# Nanobody mutations against a Hyphomicrobiales phosphohistidine phosphatase

The target is a phosphohistidine phosphatase from Hyphomicrobiales.

Target sequence: MPKLLLLRHAKSDWHSGARTDFERPLNARGREAAEAMGAFMAAEGLAPDLVLCSPSKRTRETLELVAKSLQLPEDVRFPEVLYEENDGDYQAVLRNEAGEARCCLVVGHNPMTYEAALSLAGDGASHDMARLAVKYPSGTLSILEFDAPWAELKTGSGRLTGYVRPADLTS

Starting nanobody, numbered sequentially along the chain: QVQLQESGGGLVQPGGSLRLSCAASGTIPSNHVMGWYRQAPGKERELVASIISGGLIGYAESVEGRFTISRDNVKNTLYLQMNSLKPEDTAMYYCRDISTRSWGQGTQVTVSS

The predicted pose of the binder on its target:
């Protein structure tokens, strides 16, 4: 039973002096949020056996900070398609690349991360579905479970079992 | 393959209203996620409003309270009612079936005195 951990990179720094969008890093709040999300994932036992992470600076930093608490697998990949401007097909990447993984962590960008969550979530607890419908802030994690192999991902094939924003982790 | 065609764009003064329509050439399954996007000159295309599985609705923060998305399943049409328009809303507006990744052709909205 495949499980998808779909993570939007944490809050980035628009005033960092980076020369390109690709190199734009996280800001201080984003770094704190990524660490907190990693601790949450570790505490909940959300351990991936495959990671697909966009090669950009802000997604790699998000993954690095998550990894302070969460044990990452040996299989960590950086597909360029996850960074493709506004049109990367994250479902296609999963169908083609996730193979026999039991739990895949995707670290990506909006709108593609949000669109994948919106498209795949066919049902779930009403509270989680309602929050997903509203927005997908930086650092947000969706947890989806599927009854079929990765190669058969399609609209509505997943059950949303968690929707966690960085704001949900501050108490 | 269902095709999407937007209409209802145009020139409007600040504070004005427009209603965009997106007509589908055939039936769009009720579990498809539908959305409106916009792209201003020199900016990235952004999701403005969506209707997801179960009829739940989401809006970008910049348009919440001013824009209303709706769907007529009998007419196979998606709507965007845009009120209290601002110059910042000037953009090409696109309808999308997010589930199939299909785009409409776009309709221009220009908010200018």
């Amino acid at each position: 039973m495949p499980k998808l951990l779909l993570l939007r990179h944490a809050k980035s720094d628009w005033h960092s002096g980076a020369r390109t969008d690709f190199e734009r890093p996280l800001n201080a709040r984003g770094r704190e949020a990524a660490e907190a999300m990693g601790a949450f994932m570790a505490a909940e036992g959300l351990a991936p056996d495959l990671v697909l992470c966009s090669p950009s600076k802000r997604t790699r930093e998000t993954l690095e900070l998550v990894a302070k608490s969460l044990q990452l697998p040996e299989d960590v990949r950086f597909p360029e398609v996850l960074y493709e401007e506004n049109d990367g097909d994250y479902q296609a990447v999963l169908r083609n690349e996730a193979g026999e993984a039991r739990c895949c962590l995707v670290v990506g960008h909006n709108p593609m991360t949000y669109e994948a969550a919106l498209s795949l979530a066919g049902d779930g607890a009403s509270h989680d579905m309602a929050r997903l419908a509203v927005k997908y802030p930086s650092g947000t994690l969706s947890i989806l479970e599927f009854d079929a192999p990765w190669a058969e991902l399609k609209t509505g094939s997943g059950r949303l079992t968690g929707y966690v924003r960085p704001a949900d982790l501050t108490s | 393959q269902v095709q999407l065609q937007e209409s209802g764009g145009g020139l409007v003064q600040p504070g004005g209203s427009l209603r965009l329509s997106c007509a589908a050439s055939g039936t769009i399954p009720s579990n498809h996620v539908m959305g409106w996007y916009r792209q201003a000159p020199g900016k990235e295309r952004e999701l403005v409003a969506s209707i997801i599985s179960g009829g739940l609705i989401g809006y970008a923060e910049s348009v919440e309270g001013r824009f209303t998305i709706s769907r007529d399943n009998v007419k196979n049409t998606l709507y965007l009612q845009m009120n209290s328009l601002k110059p910042e809303d000037t953009a090409m507006y696109y309808c999308r079936d997010i589930s199939t990744r299909s785009w409409g052709q776009g309709t221009q909205v220009t908010v200018s005195s």

All structures and binding outcomes described here are computed predictions, and none has been measured.

## S50Y

The first candidate places tyrosine at binder S50, a CDR2 residue that only grazes target A133. The mutation is predicted to impair binding severely. No reliable binding pose emerges, possibly because the site has no room for an aromatic ring.

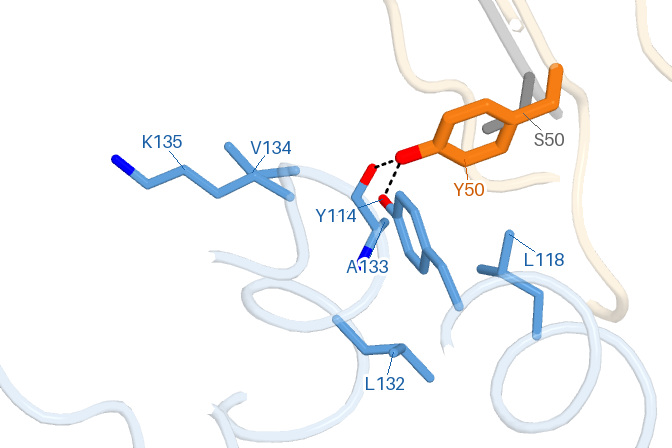
S50Y is shown with target Y114, L118 and L132 to K135, with the old side chain gray, the new one orange and target residues blue. In every panel, a dashed line is a polar contact in that particular model; the discussion ignores those that don't recur across predictions.

## N31S

Binder N31, in CDR1, makes marginal contact with target T155. Serine is predicted to be tolerated, with no clear gain, and is not kept. Its contact is equally faint, suggesting that neither small polar residue contributes much.

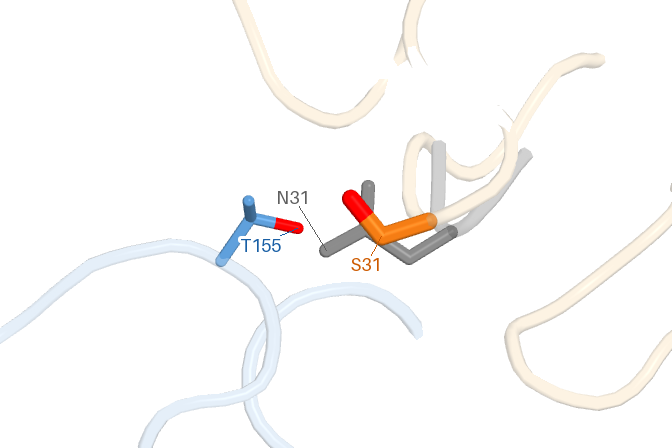
N31S is shown beside target T155.

## S53T/Y59P

In CDR2, binder S53 brushes target A121 and G122, and binder Y59 brushes target V134. The double mutant scores below the parent. T53 packs against target G122, P59 remains peripheral, and binder E61 gains a salt bridge to target K135. These contacts do not explain the decline; proline may strain the backbone, but the two effects are not separated.

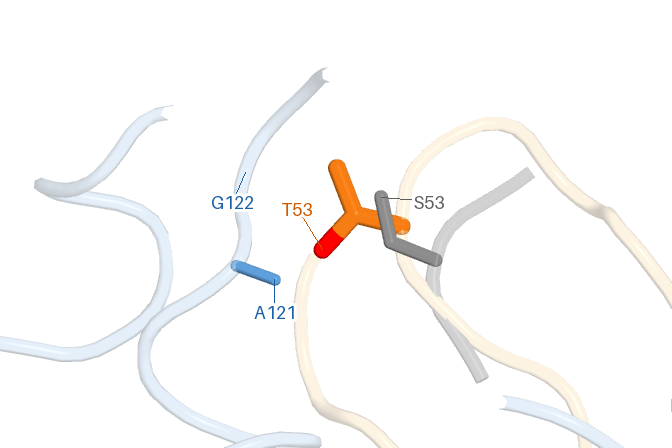
S53T is shown with target A121 and G122.

## S53V

Binder S53, lightly touching target A121 and G122, now changes alone to valine. Predicted affinity is higher, and this candidate becomes the parent. V53 rests against target G122. Because glycine has no side chain, it probably leaves a backbone surface that a compact nonpolar group can cover.

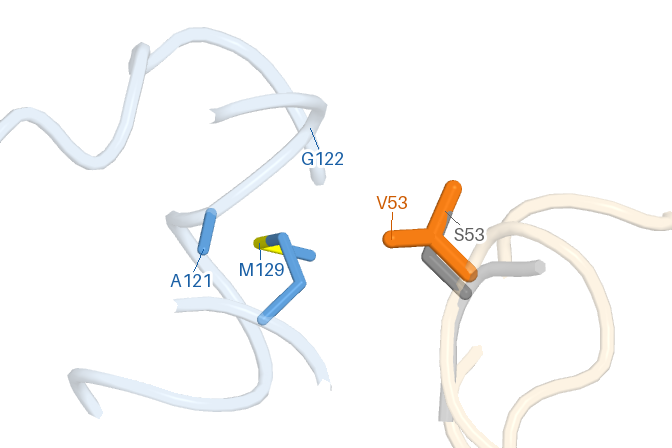
S53V is shown with target A121, G122 and M129.

## I57W/R101H

Binder I57, in CDR2, scarcely reaches target A133. Binder R101, in CDR3, forms salt bridges with target D87 and D89 and hydrogen-bonds to the backbone of D87 and G88. Together the mutations are predicted to be highly damaging. The complex cannot be modelled with confidence. Histidine, shorter and mostly neutral, would probably serve this acidic loop poorly, although the bulky tryptophan may also contribute.

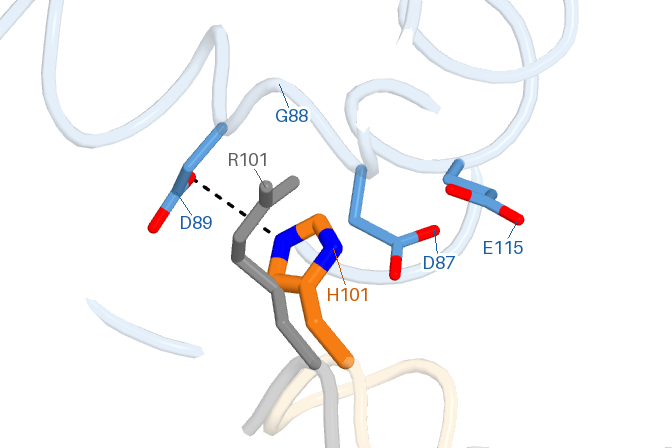
R101H is shown with target D87, G88, D89 and E115.

## S99E

Glutamate replaces binder S99, a CDR3 residue lying against target T155. This candidate scores far below the parent. E99 keeps that contact and hydrogen-bonds to target S119 and T155, but binder R101 loses its salt bridge to target D87. A longer, negative side chain may unsettle a loop that faces acidic target residues, outweighing the new bonds.

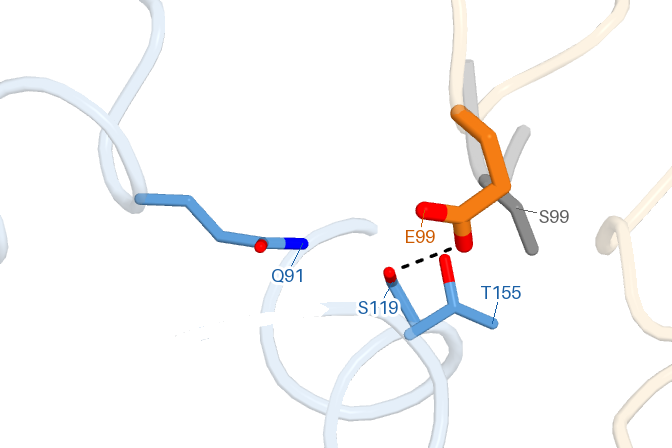
S99E is shown with target Q91, S119 and T155.

## V33N/L56F

Binder V33 in CDR1 and L56 in CDR2 make nonpolar contacts with target L118 and M129, respectively. With both mutated, predicted affinity is much lower. N33 hydrogen-bonds to the target L118 backbone, while F56 spreads across target S126, M129 and A130. Lost hydrophobic packing at position 33 or excess bulk at position 56 could be responsible.

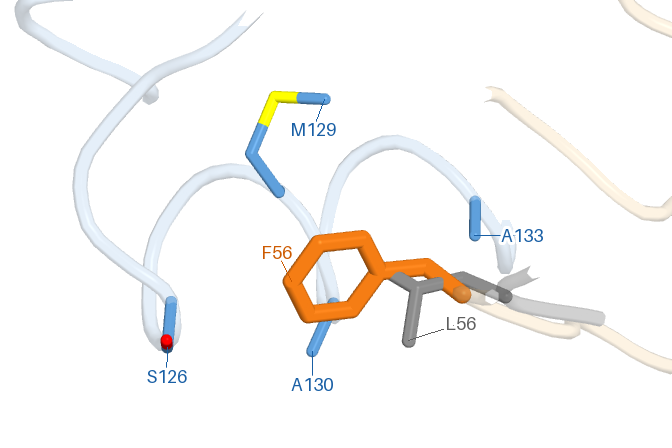
L56F is shown with target S126, M129, A130 and A133.

## N31P/S99R

Binder N31 and S99 both meet target T155, the former only faintly. The pair of mutations is predicted to impair binding greatly. No dependable pose is available to explain why. Proline may distort CDR1, or arginine, like glutamate, may be too long for position 99.

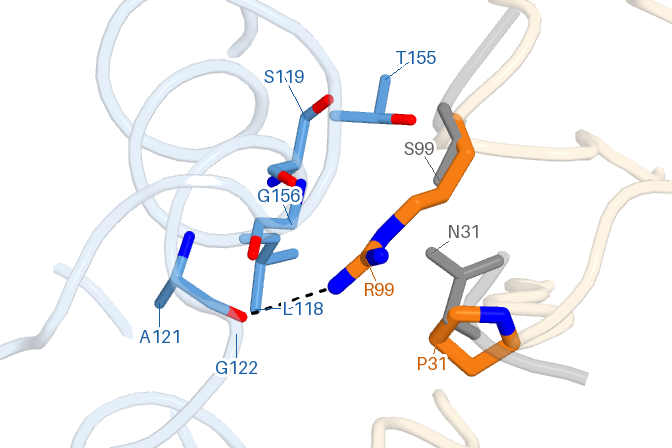
N31P/S99R is shown with target L118, S119, A121, G122, T155 and G156.

## G58R

Binder G58, in CDR2, lies just within reach of target A133 and V134. Arginine here scores far below the parent. The model finds no convincing binding arrangement, which suggests that a long, charged side chain is hard to fit beside this target helix.

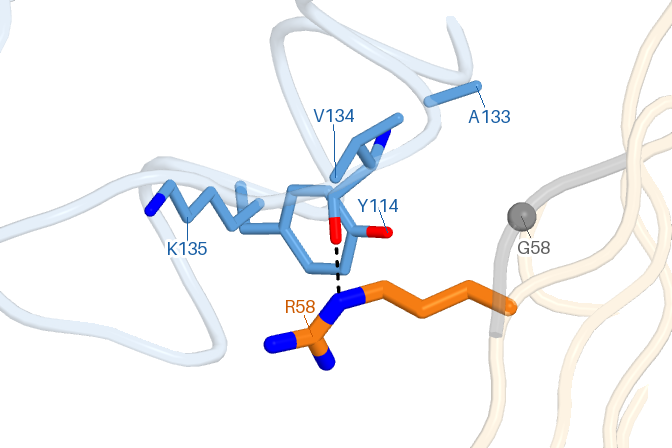
G58R is shown with target Y114, A133, V134 and K135.

## I52L/G54N

Within CDR2, binder I52 sits against target A133, whereas binder G54 has no consistent partner. The combination is predicted to improve binding, and both mutations join S53V in the parent. L52 reaches target L118 as well as A133, while N54 skims target G122 and M129. Binder V53 also gains packing with target G156, and binder S99 a hydrogen bond to target T155. Leucine may fit the nonpolar helical surface better, but this candidate cannot divide the credit.

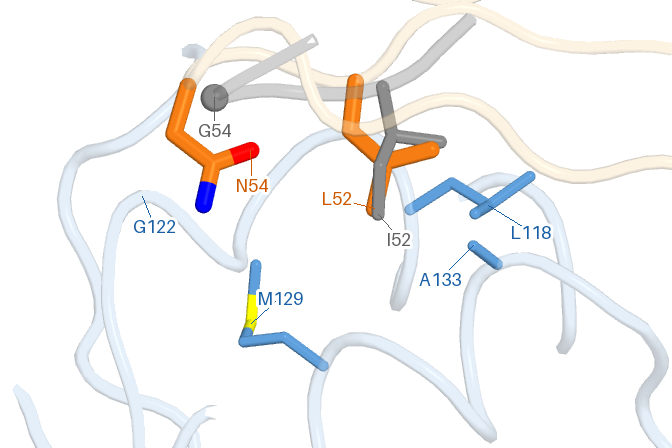
I52L/G54N is shown with target L118, G122, M129 and A133.

## L56T

In the new parent, binder L56 contacts target M129 and A133. Threonine is predicted to be advantageous and is carried forward. T56 retains the M129 contact, and binder S50 gains a hydrogen bond to the target A133 backbone. The smaller side chain may let CDR2 settle closer to the helix.

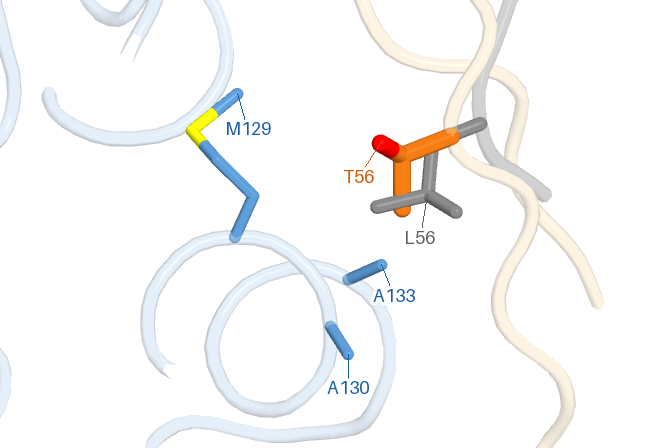
L56T is shown with target M129, A130 and A133.

## L52I

Binder L52, now nestled against target L118, L132 and A133, returns to isoleucine. Predicted affinity is lower, so leucine stays. I52 touches target M129 and A133 but misses L118 and L132. Binder V53 and T56 lose their packing with target G156 and M129, respectively, and binder S99 loses its hydrogen bond to target T155. This reversal isolates a preference for leucine, whose branch point farther from the backbone probably helps it reach the target leucines.

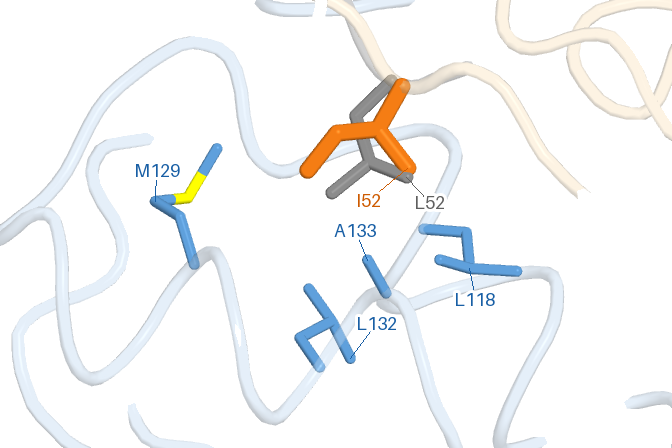
L52I is shown with target L118, M129, L132 and A133.

## T56I

Isoleucine replaces binder T56, which leans on target M129. The candidate scores below the parent. I56 preserves that contact, but binder V53 no longer packs against target G156. As with leucine here, a larger nonpolar side chain may shift CDR2 away from its best fit.

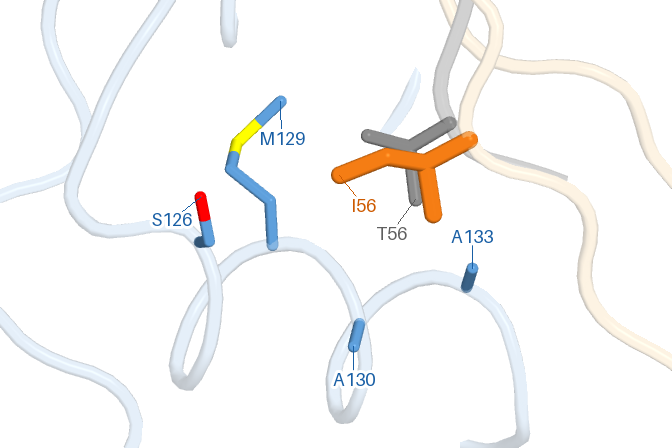
T56I is shown with target S126, M129, A130 and A133.

## V53P

Binder V53 lies against target G122 and G156. Proline in its place is predicted to be very damaging. P53 makes no lasting target contact, and binder T56 shifts from target M129 to A130. Binder R96 loses its packing with target E115, and binder S99 its hydrogen bond to target T155. Such scattered changes suggest that proline's constrained backbone reshapes CDR2 and alters how the nanobody sits.

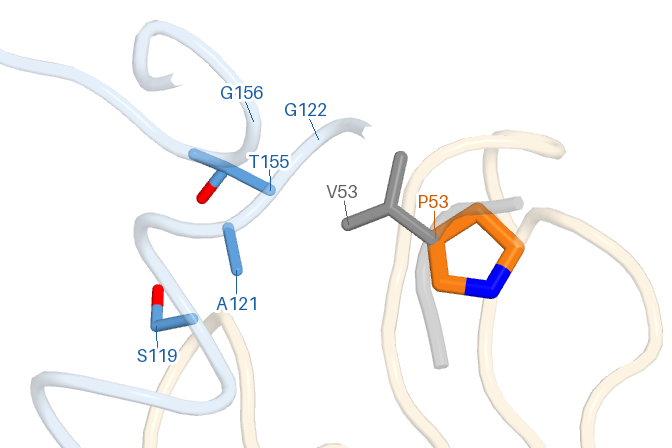
V53P is shown with target S119, A121, G122, T155 and G156.

## Y59H

Binder Y59 has only a glancing contact with target V134. Histidine scores about level with the parent and is not adopted. H59 is similarly peripheral, and binder E61 again gains a salt bridge to target K135. That pairing may be too exposed to solvent to add much.

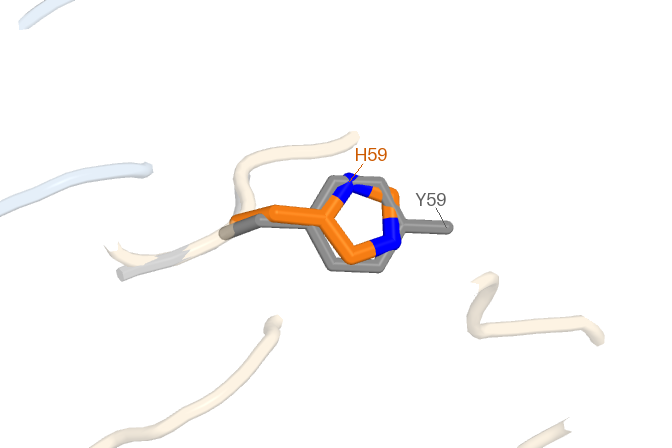
Y59H is shown with no target residue near enough to draw.

## Final design

The best design carries I52L/S53V/G54N/L56T. It scores far above the starting nanobody, and its interface is predicted with confidence.

Final sequence: QVQLQESGGGLVQPGGSLRLSCAASGTIPSNHVMGWYRQAPGKERELVASILVNGTIGYAESVEGRFTISRDNVKNTLYLQMNSLKPEDTAMYYCRDISTRSWGQGTQVTVSS

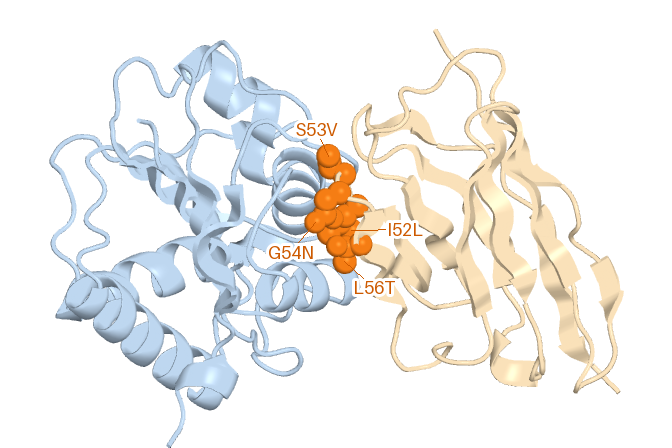
The final complex is shown with the target pale blue, the binder pale orange and side chains that differ from the start as orange spheres.

## What the predictions favor

At the target's acidic patch, the predictions favor long, positive side chains. Binder R96 forms salt bridges with target D87 and E115, and binder R101 with target D87 and D89. Binder Y37 hydrogen-bonds to target E115, while nonpolar binder V33 and I98 cover target L118, and binder L47 meets target Y114. These roles rest on modelled contacts, since none of these positions is mutated alone.

In CDR2, the predictions favor modest side chains of the right shape: leucine at binder position 52 against target L118, L132 and A133, valine at 53 against target G122 and G156, and threonine at 56 against target M129. Binder N54 has no separately established benefit.

The models also favor keeping binder S50, G58 and S99 small. They argue against tyrosine at 50, proline at 53, arginine at 58 and glutamate at 99, and against giving up established contacts merely to add a hydrogen bond.